The target was an RpiB/LacA/LacB family sugar-phosphate isomerase from an unclassified Spiroplasma; the sequence shown may be one domain of it.

Target sequence: MKIAIGALNVSKEYYEELVKFIEKELKLTVSSKFVDENIVKVNKKINSLLENKFVDLAVMIEPFGIASFMIGSKNKNVICAPACDELTAKMTKRHNNSNLLIIASAITGLEMAKQISKNFLTTPYDGGRHQVRVDMLKSLLEGE

Starting binder, an antibody Fv: VH: EVQLEQSGAELMKPGASVKISCKATGYSITDHYMEWIKQRPGHSLEWIGEISLRRSYQYYNEKVKGKVTFTADASSNTAYMQLSSLTSEDSAVYYCARGDYPFEYWGQGTTLTVSS VL: DIELTQSPATLSVTPGDSVSLSCRASQSIFDDLHWYQQKSHESPRLLIKYASQLMSGIPSRFSGSGSGTDFTLSINSVETEDFGVYFCQQSLVKPYTFGGGTKLDIK

The structures and binding effects reported here were computed by models, not measured, and should not be read as experimental findings. Numbering is sequential along each chain; H: and L: mark the binder's heavy and light chains, and residues without a prefix belong to the target.

## Design 1: H:Arg55→Lys

The first replacement was H:Arg55→Lys, in CDR-H2. The arginine packed on Lys20 and formed a salt bridge with Glu23, while lying close to the like-charged Lys33. Assessed with this replacement, the binder was predicted to underperform the parent sequence, which was retained. The new lysine kept the salt bridge and the packing on Lys20, and also packed on Glu23. The contacts therefore did not explain the decline.

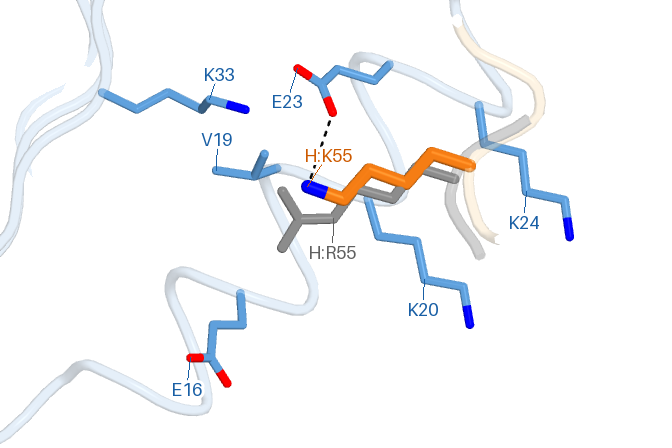
H:Arg55→Lys, with the old side chain in gray, the new one in orange and target residues including Lys20, Glu23 and Lys33 in blue. Dashes in these pictures mark polar contacts in a single prediction; the discussion ignores those that don't recur across predictions.

## Design 2: H:Thr30→Asn/Ser56→Glu/Asp100→Glu

This design combined H:Thr30→Asn in CDR-H1, H:Ser56→Glu in CDR-H2 and H:Asp100→Glu in CDR-H3. The threonine and the aspartate had no steady contact with the target, and the serine only grazed Lys24. Taken together, the three replacements were predicted to bind the target more tightly than the parent sequence, and all were carried forward. H:Glu56 formed salt bridges with Lys24 and Lys27, and H:Glu100 formed one with Lys33. H:Tyr101 gained a side-chain hydrogen bond to the backbone of Lys33, whereas H:Asn30 still touched nothing steadily. Added acidic contacts with lysines probably helped, though the separate contributions were not resolved.

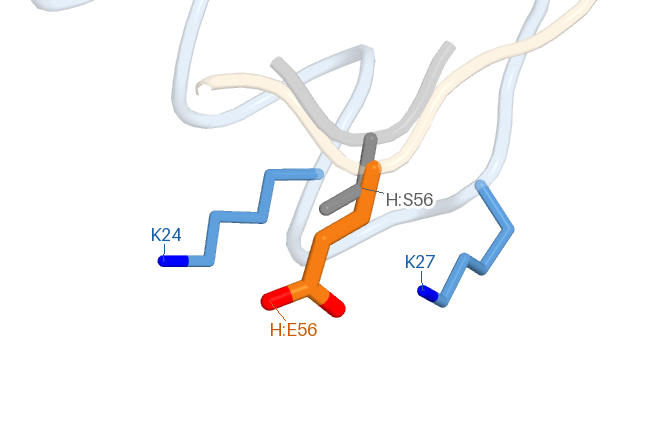
H:Ser56→Glu, shown with target residues Lys24 and Lys27.

## Design 3: L:Val93→Tyr

L:Val93→Tyr altered CDR-L3, where the valine packed on Ser31, Ser32, Leu49 and Phe54. Owing to this replacement, the complex was predicted to weaken, and the parent sequence stood. The tyrosine made hydrogen bonds to Lys2 and to the backbone of Phe54, and packed on Ser31, Phe54 and Val55. It gave up the contacts with Ser32 and Leu49, and L:Ile2 no longer packed on Phe54. A likely reason is that the larger, more polar side chain replaced a compact nonpolar one and disturbed its surroundings.

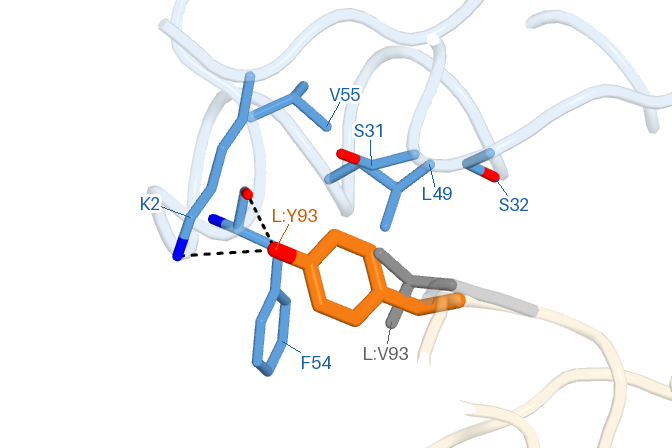
L:Val93→Tyr, shown with target residues including Lys2, Ser31, Leu49 and Phe54.

## Design 4: H:Arg55→Leu/Tyr101→Gln/L:Gln27→Pro

Three positions changed here: H:Arg55→Leu in CDR-H2, H:Tyr101→Gln in CDR-H3 and L:Gln27→Pro in CDR-L1. The arginine packed on Lys20 and Glu23 and held a salt bridge with Glu23; the tyrosine hydrogen-bonded to the backbone of Lys33; the glutamine packed on Phe54. Entry — these three replacements, binder against the target: predicted to show no real change from the parent sequence, which was kept. H:Leu55 made only slight contact with Lys20, and H:Gln101 made none that lasted. L:Pro27 packed on Asn52 and Phe54, and L:Leu92 gained packing on Phe34. The salt bridge from H:Glu100 to Lys33 and the hydrogen bond from H:Tyr33 to Glu23 were lost. Why such losses carried so little predicted cost was not clear from the contacts.

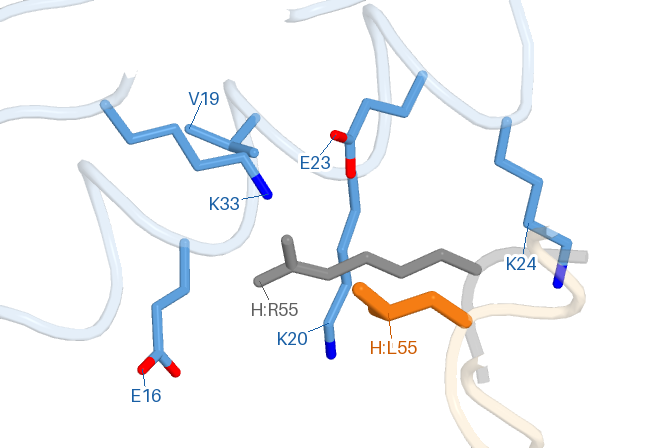
H:Arg55→Leu, shown with target residues including Lys20, Glu23 and Lys33.

## Design 5: H:Arg54→Glu

H:Arg54→Glu, in CDR-H2, replaced an arginine that made only marginal contact with Lys20 and Lys24. Assessed on its own, the replacement gave a binder predicted to outperform the parent sequence, and it was carried forward. H:Glu54 packed on Lys20 and formed a salt bridge with it, and H:Tyr33 began to pack on Glu23. H:Glu56 lost its salt bridge with Lys24 but kept the one with Lys27. The probable reason is charge: a basic side chain facing lysines gave way to an acidic one.

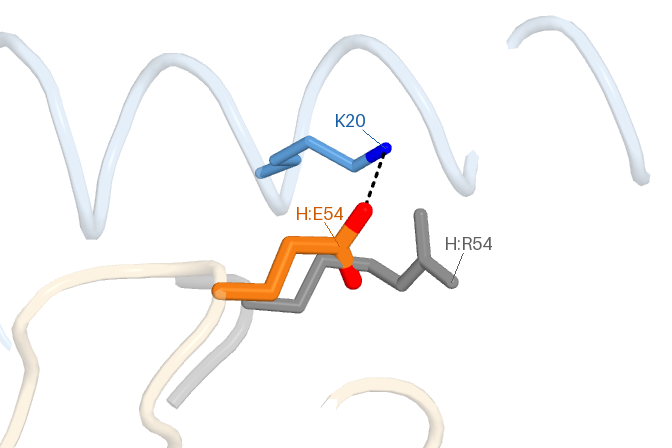
H:Arg54→Glu, shown with target residue Lys20.

## Design 6: H:Glu54→Lys/Glu56→Gly/L:Asp31→Asn

This design joined H:Glu54→Lys and H:Glu56→Gly, both in CDR-H2, with L:Asp31→Asn in CDR-L1. The three acidic residues formed salt bridges with Lys20, with Lys27, and with Lys41 and Lys45, respectively. Taken together, the replacements were predicted to bind the target far less tightly than the parent sequence, which remained in place. H:Lys54 only skimmed Lys20 and Lys24, H:Gly56 had no steady contact, and L:Asn31 kept a hydrogen bond to Lys41. Loss of negative charge opposite several lysines was the likely cause, but the shares of the three changes could not be separated.

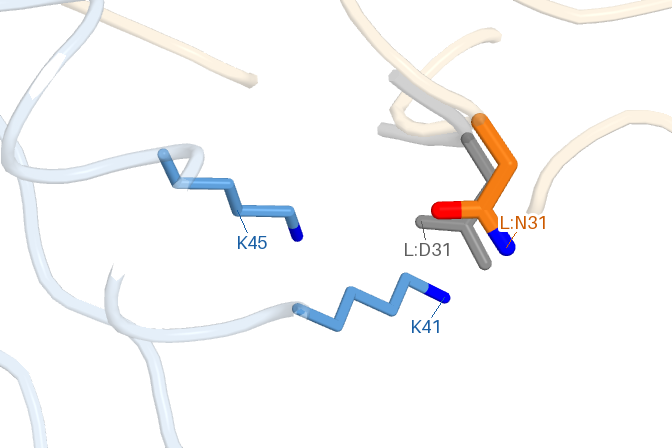
L:Asp31→Asn, shown with target residues Lys41 and Lys45.

## Design 7: H:Tyr57→Arg/Glu100→Ser/L:Asp32→Gly

The replacements were H:Tyr57→Arg in CDR-H2, H:Glu100→Ser in CDR-H3 and L:Asp32→Gly in CDR-L1. The tyrosine packed on Glu23 and Thr29, while the glutamate and the aspartate formed salt bridges with Lys33 and Lys45. Owing to the combined changes, the complex was predicted to weaken greatly, and none was kept. H:Arg57 packed on Glu23 and Lys27 and hydrogen-bonded to the backbone of Lys27, but H:Ser100 and L:Gly32 had no steady contacts. The binder also settled in a shifted position, and H:Glu56 lost its salt bridge with Lys27. Removing two acids and adding a base beside a lysine-rich surface plausibly explained the result, without singling out one change.

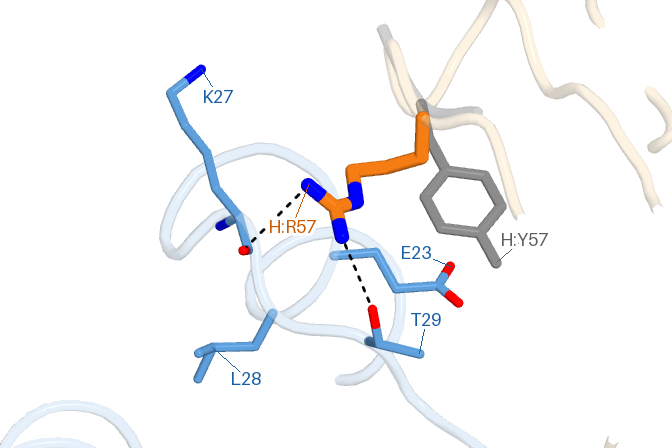
H:Tyr57→Arg, shown with target residues Glu23, Lys27, Leu28 and Thr29.

## Design 8: H:Arg55→Lys/Tyr57→Trp/Tyr101→Ile

H:Arg55→Lys and H:Tyr57→Trp changed CDR-H2, and H:Tyr101→Ile changed CDR-H3. The arginine packed on Lys20 and Glu23 and bridged to Glu23, H:Tyr57 packed on Glu23 and Thr29, and H:Tyr101 hydrogen-bonded to the backbone of Lys33. Entry — these three replacements, binder against the target: a predicted regression from the parent sequence, which was retained. H:Lys55 reproduced the arginine's contacts, H:Trp57 kept only Glu23, and H:Ile101 held nothing steadily. H:Glu56 also lost its salt bridge with Lys27, while L:Leu92 gained packing on Lys45. The lost polar contacts may have contributed, but no single replacement could be blamed.

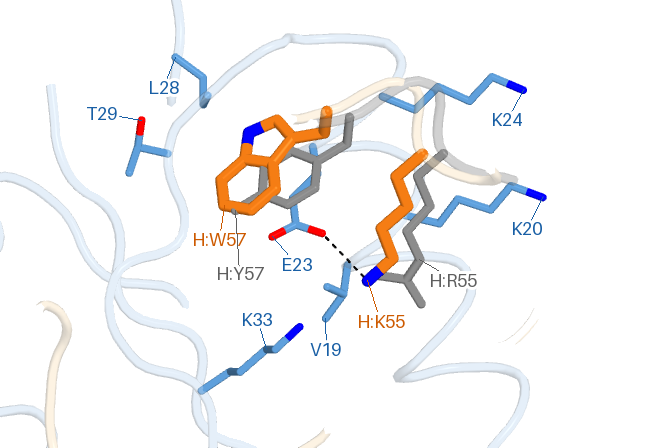
H:Arg55→Lys and H:Tyr57→Trp, shown with target residues including Lys20, Glu23 and Thr29.

## Design 9: H:Tyr101→Trp

H:Tyr101→Trp replaced the CDR-H3 tyrosine whose side chain hydrogen-bonded to the backbone of Lys33. Assessed alone, it gave a binder predicted to perform like the parent sequence, which was left unchanged. The tryptophan packed on Lys33 instead of making that hydrogen bond. Aromatic packing may have offset the lost polar contact.

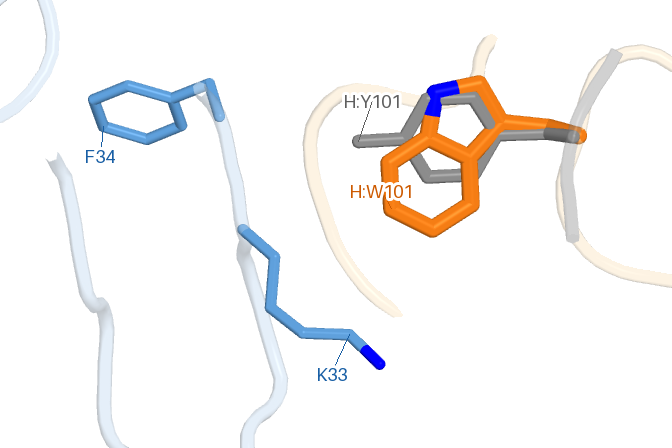
H:Tyr101→Trp, shown with target residues Lys33 and Phe34.

## Design 10: H:Tyr57→Gln

H:Tyr57→Gln, in CDR-H2, removed an aromatic side chain that packed on Glu23 and Thr29. Taken alone, the variant was predicted to bind the target about as tightly as the parent sequence, which was kept. H:Gln57 packed on Glu23 and made hydrogen bonds to Thr29 and to the backbone of Glu23 and Leu28. L:Leu92 gained packing on Lys45, while H:Tyr33 stopped packing on Glu23. The new polar contacts probably made up for the lost aromatic surface.

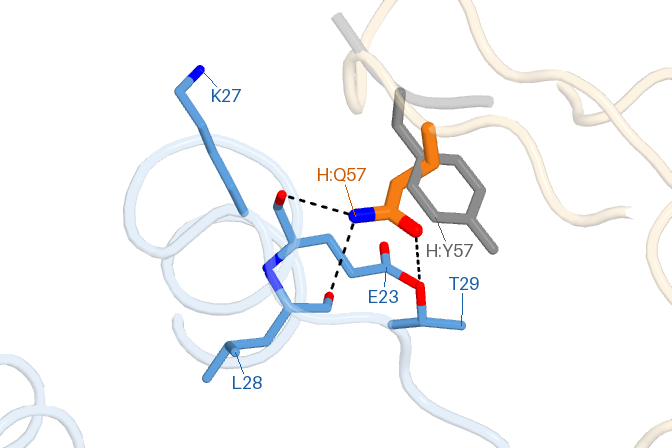
H:Tyr57→Gln, shown with target residues Glu23, Lys27, Leu28 and Thr29.

## Design 11: H:Tyr57→Thr/Tyr101→Trp/L:Lys94→Ala

This design carried H:Tyr57→Thr in CDR-H2, H:Tyr101→Trp in CDR-H3 and L:Lys94→Ala in CDR-L3. H:Tyr57 packed on Glu23 and Thr29, and H:Tyr101 hydrogen-bonded to the backbone of Lys33. L:Lys94 packed on Ser31, shared a backbone hydrogen bond with it, and reached the backbone of Val30 with its side chain. Owing to the three replacements, the complex was predicted to weaken, and the parent sequence stood. H:Thr57 kept only Glu23, H:Trp101 had no steady contact, and L:Ala94 lost the bond to Val30. H:Tyr59 gained contacts with Ser31, and H:Glu56 regained its salt bridge with Lys24. The smaller side chains at H:57 and L:94 may have given up useful contact, though their effects were not separated.

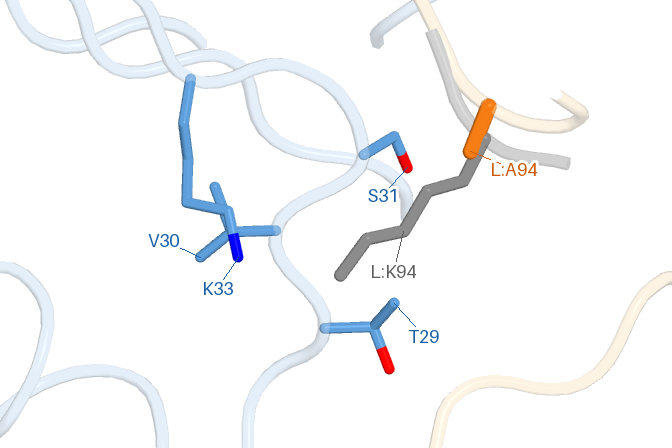
L:Lys94→Ala, shown with target residues Thr29, Val30, Ser31 and Lys33.

## Design 12: H:Arg55→Leu/L:Leu92→Met/Lys94→Asn

H:Arg55→Leu in CDR-H2 was combined with L:Leu92→Met and L:Lys94→Asn in CDR-L3. The arginine bridged to Glu23 and packed on it and Lys20. L:Leu92 packed on Leu49 and made a backbone hydrogen bond to Ser32, and L:Lys94 contacted Val30 and Ser31. Entry — these three replacements, binder against the target: a large predicted regression from the parent sequence, which was retained. H:Leu55 packed only on Lys20, L:Met92 preserved the leucine's contacts, and L:Asn94 lost the hydrogen bond to the backbone of Val30. The salt bridges from H:Glu56 to Lys27 and from H:Glu100 to Lys33 also disappeared. Widespread loss of charged contacts was a plausible reason, with no one replacement isolated.

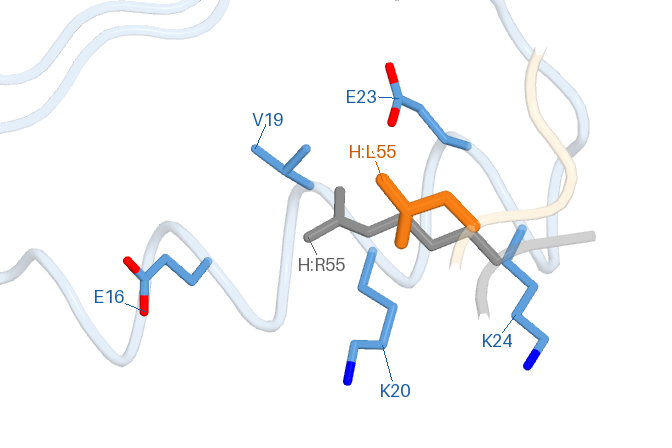
H:Arg55→Leu, shown with target residues including Lys20, Glu23 and Lys24.

## Design 13: H:Arg55→His/Glu56→Ser/Tyr101→His

H:Arg55→His and H:Glu56→Ser fell in CDR-H2, and H:Tyr101→His in CDR-H3. The arginine packed on Lys20 and Glu23 and bridged to Glu23, the glutamate bridged to Lys27, and the tyrosine hydrogen-bonded to the backbone of Lys33. Assessed together, they gave a binder predicted to perform like the parent sequence, which was not replaced. H:His55 packed on Lys20 and hydrogen-bonded to Glu23, while H:Ser56 and H:His101 made only fleeting contacts. The retained polar link to Glu23 may have helped, but the contacts did not fully explain the tolerance.

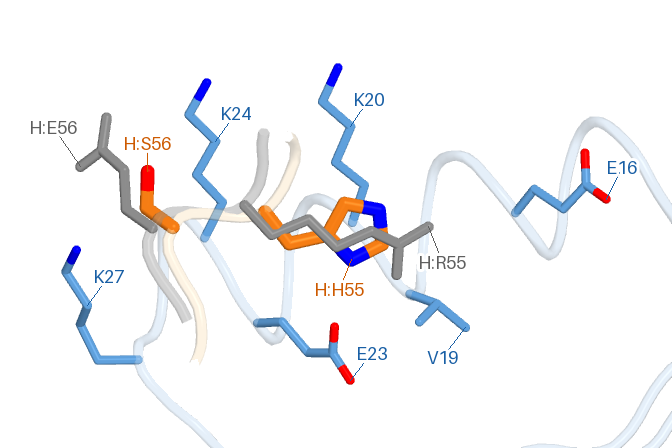
H:Arg55→His and H:Glu56→Ser, shown with target residues including Lys20, Glu23 and Lys27.

## Design 14: H:Tyr101→Ser

H:Tyr101→Ser again removed the CDR-H3 side chain that hydrogen-bonded to the backbone of Lys33. Taken alone, the variant was predicted to bind the target as tightly as the parent sequence, which was kept. The serine made no steady contact, so the tyrosine's hydrogen bond probably contributed little to predicted binding.

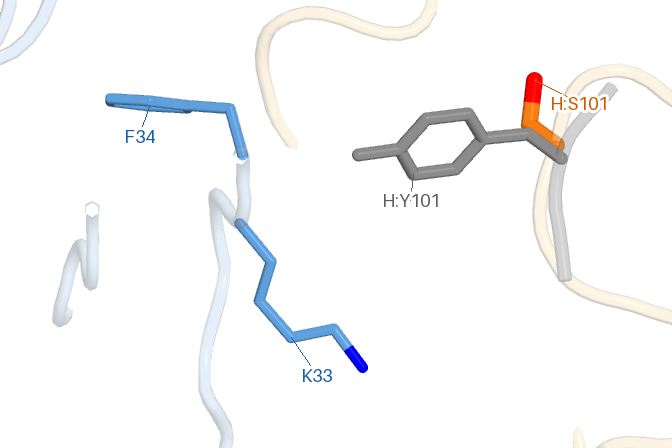
H:Tyr101→Ser, shown with target residues Lys33 and Phe34.

## Overall best design

The best design carried H:Thr30→Asn, H:Arg54→Glu, H:Ser56→Glu and H:Asp100→Glu, and was predicted to bind far more tightly than the starting binder.

Final binder: VH: EVQLEQSGAELMKPGASVKISCKATGYSINDHYMEWIKQRPGHSLEWIGEISLEREYQYYNEKVKGKVTFTADASSNTAYMQLSSLTSEDSAVYYCARGEYPFEYWGQGTTLTVSS VL: DIELTQSPATLSVTPGDSVSLSCRASQSIFDDLHWYQQKSHESPRLLIKYASQLMSGIPSRFSGSGSGTDFTLSINSVETEDFGVYFCQQSLVKPYTFGGGTKLDIK

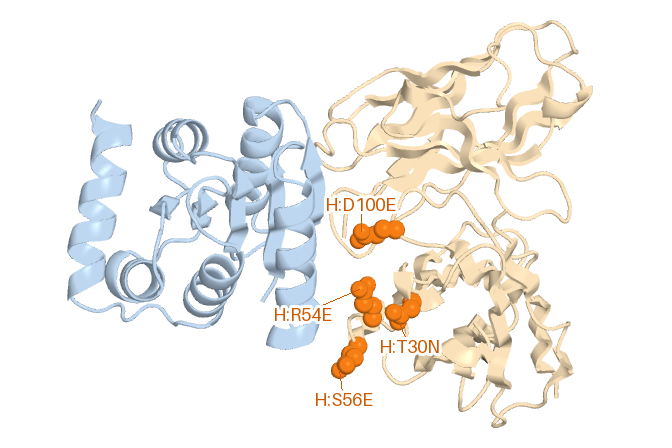
The whole final complex, with the target in pale blue, the binder in pale orange and the side chains that differ from the start as orange spheres.

## What this target wants from a binder

The predictions favored acidic side chains facing the target's lysines. The clearest case was H:54, where glutamate opposite Lys20 improved on arginine by itself. Glutamates at H:56 and H:100, facing Lys27 and Lys33, arrived in a favorable combination, but their individual value stayed uncertain; serine at H:56 was tolerated in one combination. L:Asp31 and L:Asp32, opposite Lys41 and Lys45, were best kept, since the combinations that removed either one fared far worse.

At H:55, arginine bridging to Glu23 remained the safest choice. Lysine did worse alone despite similar contacts, whereas leucine and histidine were each tolerated in one combination. H:57 accepted tyrosine or glutamine; arginine, tryptophan and threonine appeared only in weaker combinations. H:101 was permissive, with tryptophan and serine each matching tyrosine when tested alone.

On the light chain, a compact nonpolar side chain suited L:93, beside Leu49 and Phe54, and tyrosine there was unfavorable. Lysine at L:94, reaching the backbone of Val30, was prudent to keep, although its replacements were tested only alongside others. The main things to avoid were giving up several acidic residues at once, placing new basic ones near the lysines, and adding bulk at L:93.